# Shaping a nanobody interface against a class I SAM-dependent methyltransferase

The starting design is a 118-residue nanobody (VHH) that lays its three CDR loops across a patch of helix, strand and loop on a class I SAM-dependent methyltransferase from Methylocystaceae. All structures and binding outcomes described here are computed predictions, not measurements.

Target sequence: MLPHFVQRTYSRLKRNLWQLPLTGAPGPFRSEAKRDGDLAAEIAAYEKSAGLAHGAGSLPLRTLLRIEQLLPEGEVSSVETGCGKSTIFFSRISKKHRVFCLDDRDAGASSSVGYFMDCPATRMEAVDVVFGPTQATLPLFKGHEPYDIVMIDGPHGFPFPELEYYYFYPHLKQDGLLVLDDIHIATIGRLADFIAEDRMFELVECIGATAIFRRTAAPTFDPFGDGWWEQGFNRRRADFNKHVHLLDGKRRKPFSFEGRF

Starting nanobody: QVQLVETGGGLVQPGGSLKLSCAASGSISDFLAMGWYRQAPGKQRELVATMTGTGRTRSEDSVKGRFTISRDNAKNTVYLQMNSLKPEDTAVYYCNAKPFNEAGKDYWGQGTQVTVSS

This is the structural model for those sequences.
């Protein structure tokens, strides 16, 4: 057993899986006739007039248009961490778009909040903003409703994408979308692997560094129960001694899960 | 905790004008956005016009060119100037304010009746 060889091979396979379109039937599509026909042009024109990209809400327009195609039919309830171009886009396609972000209005031209508030295309009446770091705001927030789409694009450092996932996954409707950005960052890529292997989710598509998952009919994972050993990520990695390398040599006898995996 | 009070409604003939006012009990520059909605009998409440905290405005297609939203920060008041009124503009008009950092809670006025009748 060669842990480094297996890990290198696994990492290559993981990247390839994320680059491949999913086989099987996609969920219900929204027709081209239901799209806001001017929205893409309005956003593209605004990007041009607003100057250099400021980085917040960095999902490409192409990715946002594809996400719209994958959404369930009907009225859309959406939520994101971070803000920017995605906020403009979802203000127009969602009945309600909730945003958890930092208040960066003091950053002048670099402000992500200013970017979407100043855009003529933004439907501010659809937007609901909660300012503050998500580790402070999400634990106290009581206004969650069933979402058709959750987009995780707040702080990139571990464990913030996981923390945001924790507070949102219970509120995602069956057939709704979970969108995880920046999966090229190794810790976020690990979260993507976890989600891809979880029964609650099916990987639909990767577009660049963005992974799009669909919520299955599987029961919602109870974080306070004993179900952790049935999670797909944990089952695939049942041999503790093979994947905890920094502890190798510190363990005086081999550890074994008595057949639980 | 913010109170919104609409005034300026009434009866007007087609082609006429009205100016609605919405007085806020707090500073209107501190809201994410303020707006005007209307609700005709038996219909759902619909957006008419909005203004962001930065002053940018937007009007719905059905009223574009006829209705103009504006504000007076010193008076903490938002206005809706309604020109070229049509019978289909008949509704109760509501002021709305969207705060930030209040768990996404909107504030609503009690409404003012606008009736356009020949």
């Amino acid at each position: 057993m060669l842990p480094h060889f297996v890990q290198r091979t696994y990492s290559r396979l993981k990247r390839n899986l994320w680059q491949l379109p999913l086989t099987g039937a996609p969920g219900p599509f929204r027709s081209e006739a239901k799209r806001d026909g001017d929205l893409a042009a309005e956003i593209a024109a605004y990007e041009k007039s607003a100057g250099l990209a400021h980085g917040a809400g960095s999902l490409p327009l192409r990715t946002l248009l594809r996400i719209e195609q994958l959404l369930p039919e009907g009225e859309v309830s959406s939520v994101e961490t971070g803000c920017g171009k995605s906020t403009i886009f979802f203000s127009r396609i969602s009945k309600k778009h909730r945003v958890f972000c930092l208040d960066d209005r003091d950053a002048g031209a670099s402000s992500s909040v200013g970017y979407f508030m100043d855009c003529p295309a933004t439907r501010m009446e659809a937007v609901d903003v909660v300012f503050g770091p998500t580790q402070a705001t999400l634990p106290l927030f009581k206004g969650h409703e069933p979402y058709d789409i959750v987009m995780i694009d707040g702080p990139h450092g571990f464990p913030f994408p996981e923390l945001e996932y924790y507070y949102f996954y219970p509120h995602l409707k069956q057939d709704g979308l979970l969108v995880l950005d920046d999966i090229h960052i190794a810790t976020i890529g690990r979260l993507a692997d976890f989600i891809a292997e979880d029964r609650m989710f099916e990987l639909v598509e990767c577009i660049g560094a963005t992974a799009i998952f669909r919520r299955t009919a599987a029961p919602t994972f109870d974080p306070f129960g004993d179900g952790w050993w049935e999670q797909g990520f944990n089952r695939r990695r049942a041999d503790f001694n093979k994947h905890v390398h920094l502890l190798d040599g510190k363990r005086r006898k081999p550890f074994s899960f008595e057949g639980r995996f | 905790q913010v109170q919104l009070v609409e005034t300026g409604g009434g009866l007007v003939q087609p082609g006429g004008s009205l100016k609605l006012s919405c007085a806020a009990s707090g500073s209107i520059s501190d809201f994410l956005a303020m707006g005007w909605y209307r609700q005709a009998p038996g219909k759902q409440r619909e957006l008419v016009a909005t203004m962001t905290g930065t002053g940018r405005t937007r009007s719905e297609d059905s009223v574009k060119g006829r209705f103009t939203i504006s504000r007076d920060n010193a008076k903490n008041t938002v206005y809706l100037q309604m020109n070229s009124l049509k019978p289909e503009d008949t509704a109760v008009y509501y002021c709305n304010a969207k705060p930030f950092n209040e768990a996404g809670k909107d504030y609503w006025g009690q409404g003012t009746q606008v009736t356009v009748s020949s």

Residues are numbered sequentially along each chain, without an antibody scheme. In CDR1, Leu32 rests against the target's hydrophobic Met117, Met124 and Val129. In CDR2, Thr52 meets target Met124, Thr54 hydrogen-bonds to Asp118, Arg56 lies along the loop around Pro120, and Arg58 forms a salt bridge with Glu125. The binder's Leu47, Glu60 and Lys98 also sit near that glutamate. In CDR3, Phe100 and Asn101 both reach target Phe131.

Each variant is compared with the baseline, the best design up to that point.

## 1. Leu32Tyr

Leu32Tyr makes predicted binding much weaker. The original CDR1 leucine fits against target Met117, Met124 and Val129, whereas the tyrosine variant cannot be placed reliably. A larger, stiffer side chain with a polar tip probably suits this nonpolar surface poorly. The starting design remains the baseline.

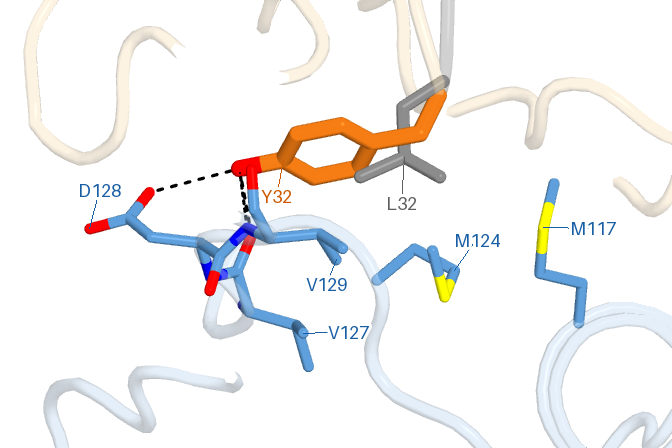
Leu32Tyr beside target Met117, Met124 and Val129, with the old side chain in gray, the new one in orange and target residues in blue. Dashes in these pictures mark polar contacts in a single prediction; some don't hold up in repeat predictions, and the text doesn't count them.

## 2. Phe100Ile+Gly104Pro

The predicted effect of Phe100Ile+Gly104Pro is negative, and the pair is dropped. In the baseline CDR3, Phe100 lies against target Arg105 and Phe131, while Gly104 grazes Asp128. The variant has no dependable pose. Either losing the aromatic ring or constraining a flexible glycine position could be responsible.

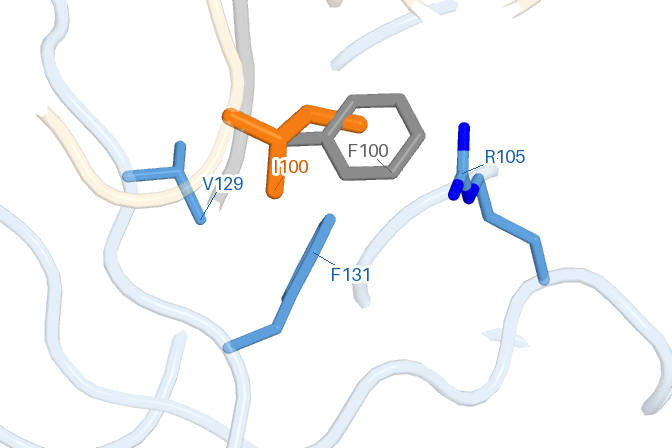
Phe100Ile with target Arg105, Val129 and Phe131.

## 3. Arg56Phe+Gly104Lys

With Arg56Phe+Gly104Lys, predicted binding is far weaker, so the baseline stands. Binder Arg56 hydrogen-bonds to the target backbone at Cys119, Pro120 and Thr122, which a phenyl ring cannot do. Lysine also adds bulk at position 104, where there may be little room. The variant's placement is uncertain, and the loss cannot be assigned to either mutation alone.

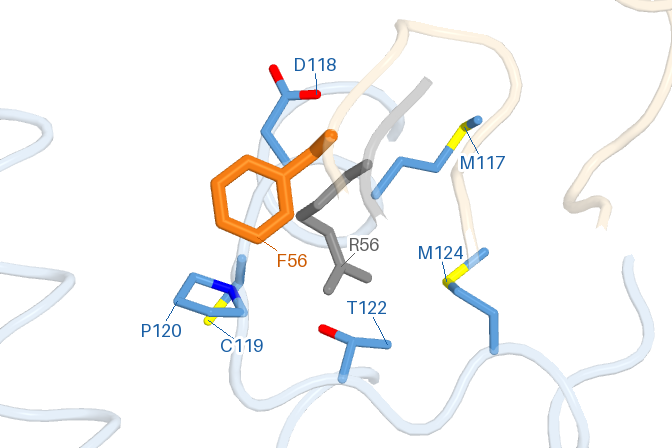
Arg56Phe near target Asp118, Cys119, Pro120 and Thr122.

## 4. Thr52Leu+Arg58Asp

Thr52Leu+Arg58Asp has a strongly negative predicted effect and is discarded. In the baseline CDR2, Thr52 contacts target Met124, and Arg58 pairs with Glu125 despite lying near the positive Arg123. No reliable arrangement emerges for the variant. Aspartate plausibly turns the attraction to Glu125 into repulsion, although crowding by the larger leucine may also contribute.

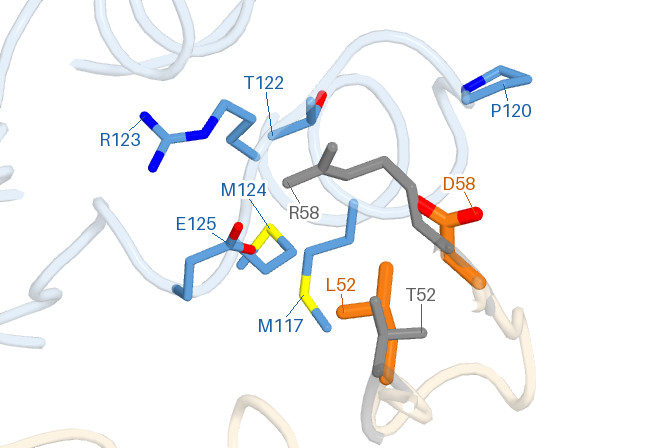
Thr52Leu+Arg58Asp with target Arg123, Met124 and Glu125.

## 5. Met34Ile+Ala103Pro

Met34Ile+Ala103Pro gives stronger predicted binding and becomes the baseline. In CDR3, Ala103 only brushes target Phe141, but proline nestles against Arg98, Asp128, Val130 and Phe141. Its compact ring appears to fill this site and may also steady the loop. Position 34 in CDR1 has no lasting target contact before or after. The contacts therefore point to the proline, though an indirect contribution from isoleucine remains possible.

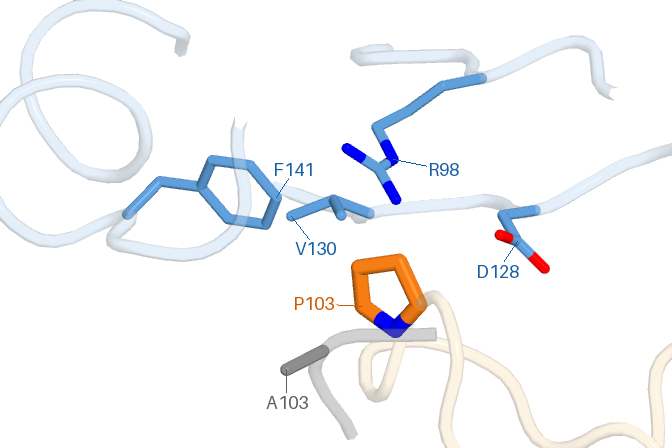
Ala103Pro among target Arg98, Asp128, Val130 and Phe141, with the old binder superimposed on the new pose.

## 6. Pro103Lys

Pro103Lys weakens predicted binding sharply. It removes the ring seated among target Arg98, Asp128, Val130 and Phe141, and the complex is no longer well defined. Lysine might in principle pair with Asp128, but it also brings a long, charged chain toward Arg98 and the hydrophobic side chains. The site seems to prefer something compact and nonpolar, and Pro103 stays.

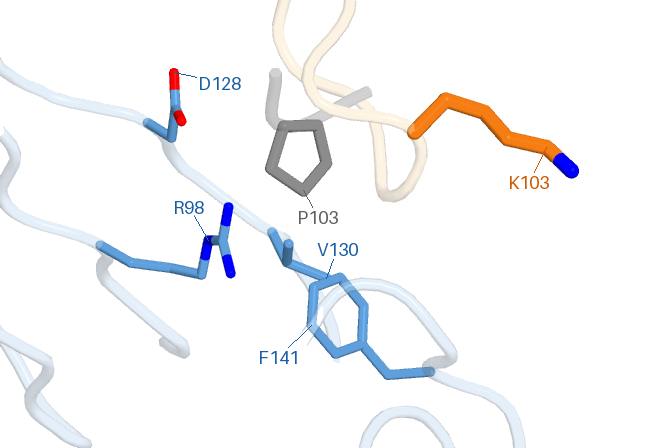
Pro103Lys overlaid on the earlier design's pose, with target Arg98, Asp128, Val130 and Phe141.

## 7. Ala33Leu

For Ala33Leu the predicted effect is positive, and the mutation is carried forward. Alanine at this CDR1 position scarcely reaches target Met124, whereas leucine lies against both Met124 and Glu125, probably filling space that was left open.

The surroundings adjust as well. The backbone of binder Ser29 gains a hydrogen bond to target Arg105, Arg56 shifts a hydrogen bond from the backbone of target Asp118 to that of Met117, and framework Leu47 loses contact with Glu125.

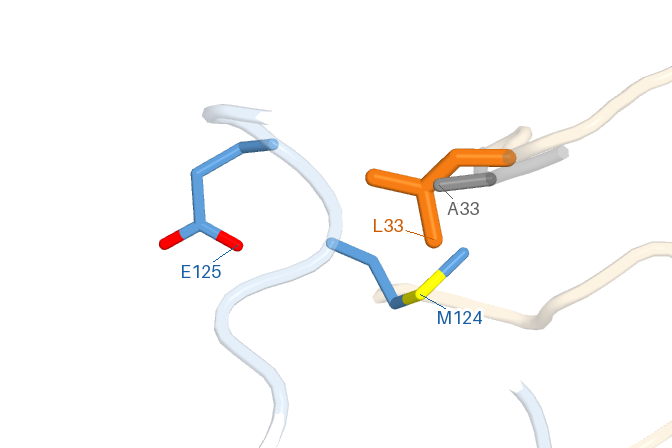
Ala33Leu beside target Met124 and Glu125.

## 8. Phe100Pro

Phe100Pro strengthens predicted binding and joins the baseline. Phenylalanine here spans target Arg105, Met117, Val129 and Phe131, while proline keeps only Phe131, so direct contacts do not explain the gain. Proline may instead favor a CDR3 shape that seats the binder better.

Elsewhere, binder Leu32 moves from target Met124 and Val127 toward Phe131, and Leu47 regains Glu125. The backbone hydrogen bond to target Arg105 passes from Ser29 to Asp30.

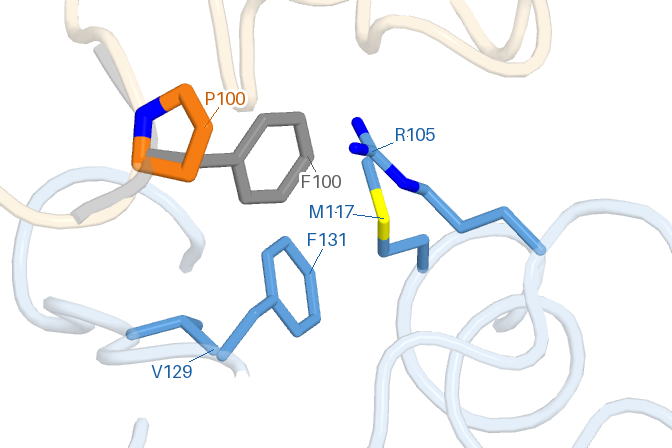
Phe100Pro with target Arg105, Met117, Val129 and Phe131.

## 9. Thr54Glu+Arg56His+Lys98Tyr+Pro103Trp

Thr54Glu+Arg56His+Lys98Tyr+Pro103Trp is predicted to bind much more weakly and is set aside. In the baseline, Thr54 and Arg56 hydrogen-bond to target Asp118, and Lys98 engages the Glu125 backbone while forming a salt bridge with Asp128. The variant finds no trustworthy pose. Glutamate could repel Asp118, histidine has less reach than arginine, tyrosine cannot keep the salt bridge, and tryptophan may overfill the proline's site. These possible costs cannot be separated.

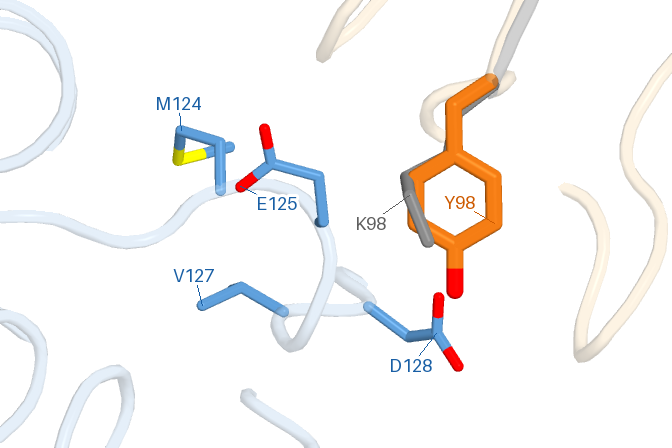
Lys98Tyr overlaid on the earlier design's pose, with target Met124, Glu125, Val127 and Asp128.

## 10. Asp30Ser

Asp30Ser leaves predicted binding essentially unchanged, and the baseline keeps aspartate. Both residues hydrogen-bond to target Arg105 through the CDR1 backbone. That probably explains why removing a negative charge matters so little here, even beside an arginine.

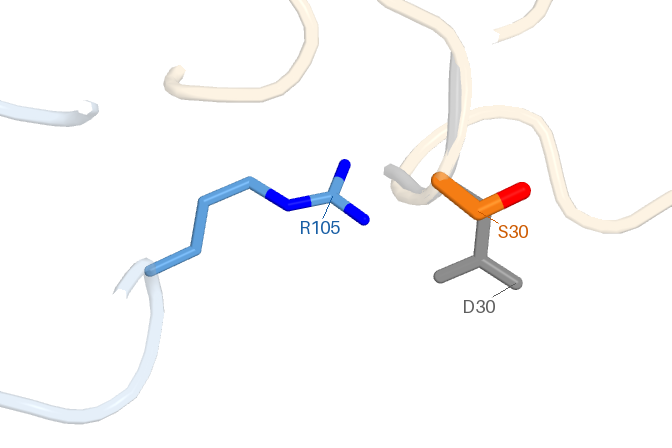
Asp30Ser beside target Arg105.

## 11. Asp30Ser+Pro99Leu+Lys105Val+Asp106Gln

Together, Asp30Ser+Pro99Leu+Lys105Val+Asp106Gln have a positive predicted effect, and all four enter the baseline. Ser30 retains the backbone bond to target Arg105. Binder positions 99, 105 and 106 make no persistent target contact in either design, but Leu32 now touches target Asp128 and Lys98 gains a hydrogen bond to the Met124 backbone.

Because Asp30Ser is neutral alone, the CDR3 mutations probably help indirectly, perhaps by adjusting the loop around Lys98. Their individual shares are unknown.

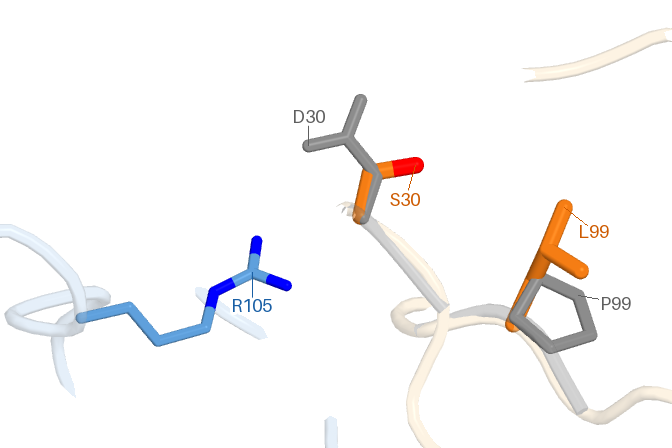
Asp30Ser+Pro99Leu, shown with target Arg105.

## 12. Thr50Ser

The predicted effect of Thr50Ser is neutral, so threonine is retained. This CDR2 threonine only skims target Glu125, whereas serine forms a hydrogen bond with it. An added hydrogen bond need not bring a net gain, possibly because it replaces similar bonds to water.

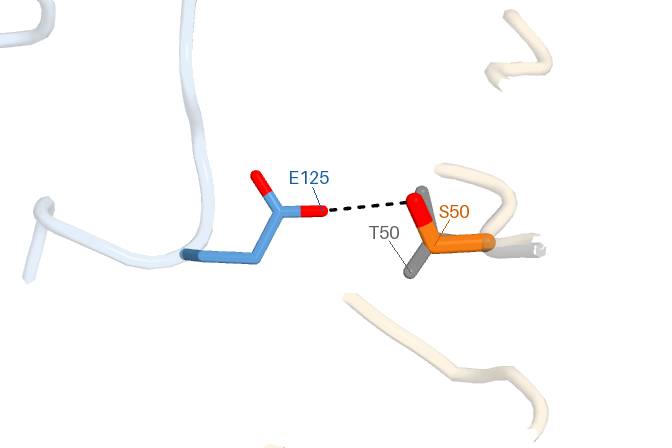
Thr50Ser next to target Glu125.

## 13. Phe31Asn+Leu32Ile+Thr50Ser+Gly104Met

With Phe31Asn+Leu32Ile+Thr50Ser+Gly104Met, predicted binding becomes far weaker, and the baseline holds. Beforehand, Phe31 lightly touches target Met117, Leu32 rests on Asp128 and Val129, and the Gly104 backbone hydrogen-bonds to Asp128. Afterward, the binder's position is unresolved. Thr50Ser is harmless alone, so suspicion falls on the others. Asparagine and the β-branched isoleucine may reshape CDR1, and methionine may disturb a backbone geometry that glycine allows.

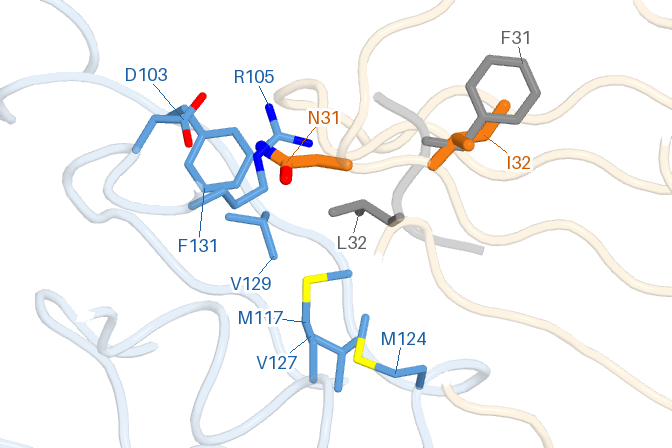
Phe31Asn+Leu32Ile overlaid on the earlier design's pose, near target Arg105, Met117, Met124, Val129 and Phe131.

## 14. Thr52His+Arg58Glu

Thr52His+Arg58Glu has a large negative predicted effect and is not kept. His52 makes more contact than threonine, lying against target Met117 and Met124 and hydrogen-bonding to the Met117 backbone. Glu58, however, loses the salt bridge to Glu125 and only grazes Pro120 and Thr122, while binder Leu32 slips off Asp128.

As in variant 4, an acid at position 58 is a plausible cause. Both variants also enlarge residue 52, so the charge reversal is not isolated.

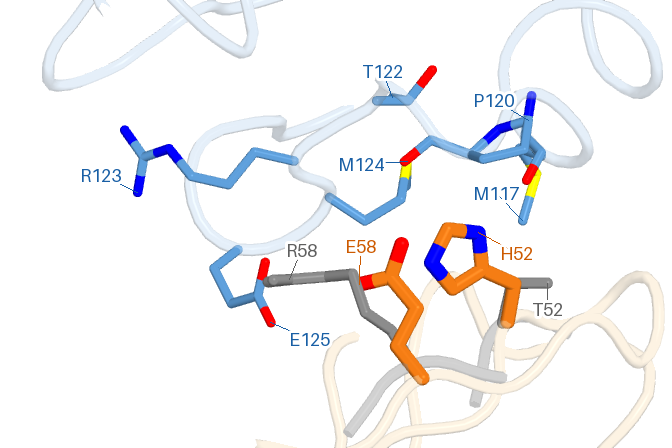
Thr52His+Arg58Glu with target Met117, Pro120, Thr122, Met124 and Glu125.

## 15. Ser29Thr+Asn101Ile

Ser29Thr+Asn101Ile yields much weaker predicted binding, leaving the baseline in place. Position 29 stays in marginal contact with target Arg105. Asn101 pairs backbone to backbone with target Val129 and hydrogen-bonds to the Phe131 backbone, whereas Ile101 holds no stable contact. Binder Pro103 also loses Arg98, and Leu32 loses Asp128. The likelier cause is thus position 101, where the asparagine amide may help hold CDR3 against the target strand.

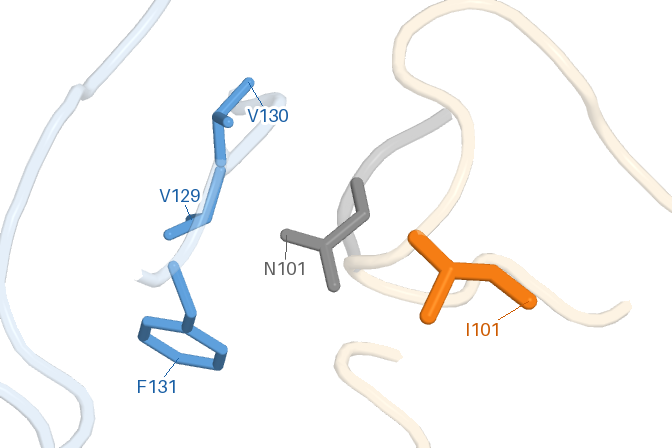
Asn101Ile beside target Val129, Val130 and Phe131.

## 16. Leu32Phe+Leu33Ile+Arg58Leu+Asn101Pro

For Leu32Phe+Leu33Ile+Arg58Leu+Asn101Pro, the predicted effect is strongly negative, and none of the mutations is adopted. The baseline leucines cover target Met124, Glu125, Asp128 and Val129, while the variant cannot be positioned with confidence. Leu58 cannot form the salt bridge to Glu125, and Pro101 lacks both a backbone NH and a side-chain amide to offer the target strand. These losses, or the altered shapes in CDR1, could each account for the result.

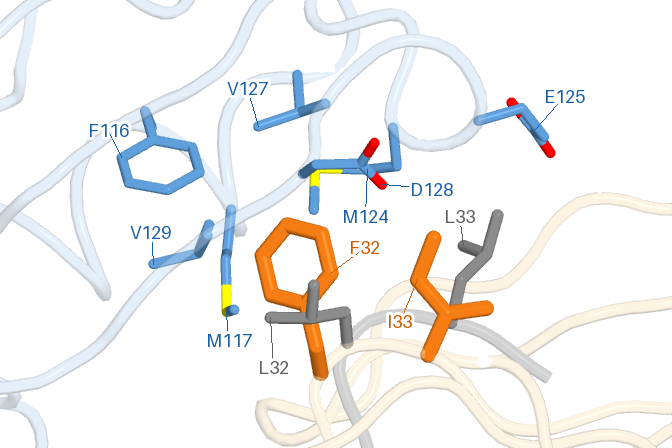
Leu32Phe+Leu33Ile near target Met117, Met124, Glu125, Asp128 and Val129.

## The final design

The best design overall is variant 11, whose predicted binding is much stronger than that of the starting nanobody. It carries Asp30Ser+Ala33Leu+Met34Ile+Pro99Leu+Phe100Pro+Ala103Pro+Lys105Val+Asp106Gln, and its interface is modelled with confidence.

Final sequence: QVQLVETGGGLVQPGGSLKLSCAASGSISSFLLIGWYRQAPGKQRELVATMTGTGRTRSEDSVKGRFTISRDNAKNTVYLQMNSLKPEDTAVYYCNAKLPNEPGVQYWGQGTQVTVSS

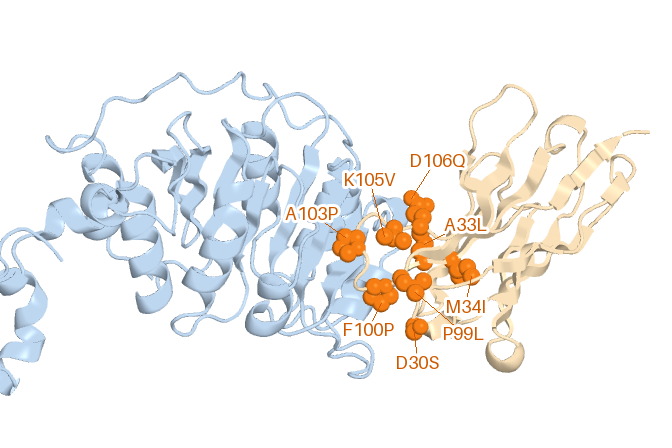
The whole final complex, with the target in pale blue, the binder in pale orange and side chains that differ from the start as orange spheres.

## What this target wants from a binder

The predictions favor a CDR3 that follows the target strand from Val127 to Phe131. Binder Asn101 supplies hydrogen bonds to that strand's backbone, and the Gly104 backbone bonds to Asp128. Lys98 offers a positive charge to Asp128 while engaging the backbone of Met124, Glu125 and Val127. Compact, rigid side chains suit the positions in between, with Pro100 on target Phe131 and Pro103 among Arg98, Asp128, Val130 and Phe141.

In CDR1, leucine is favored at both 32 and 33, the first against target Asp128 and Val129 and the second against Met124 and Glu125. The preferred CDR2 keeps its polar partners: Thr54 and Arg56 at target Asp118, and a positive Arg58 opposite Glu125. Binder positions 30 and 50 each tolerate serine.

The clearest things to avoid are tyrosine at 32 and lysine at 103, each of which greatly weakens predicted binding alone. Combined mutations also argue, less directly, against pairing an acid at 58 with a larger residue at 52, and against replacing Arg56, Asn101 or Gly104. Extra contact is not enough in itself, since the predictions favor side chains that fit the available space while preserving the salt bridges and backbone hydrogen bonds.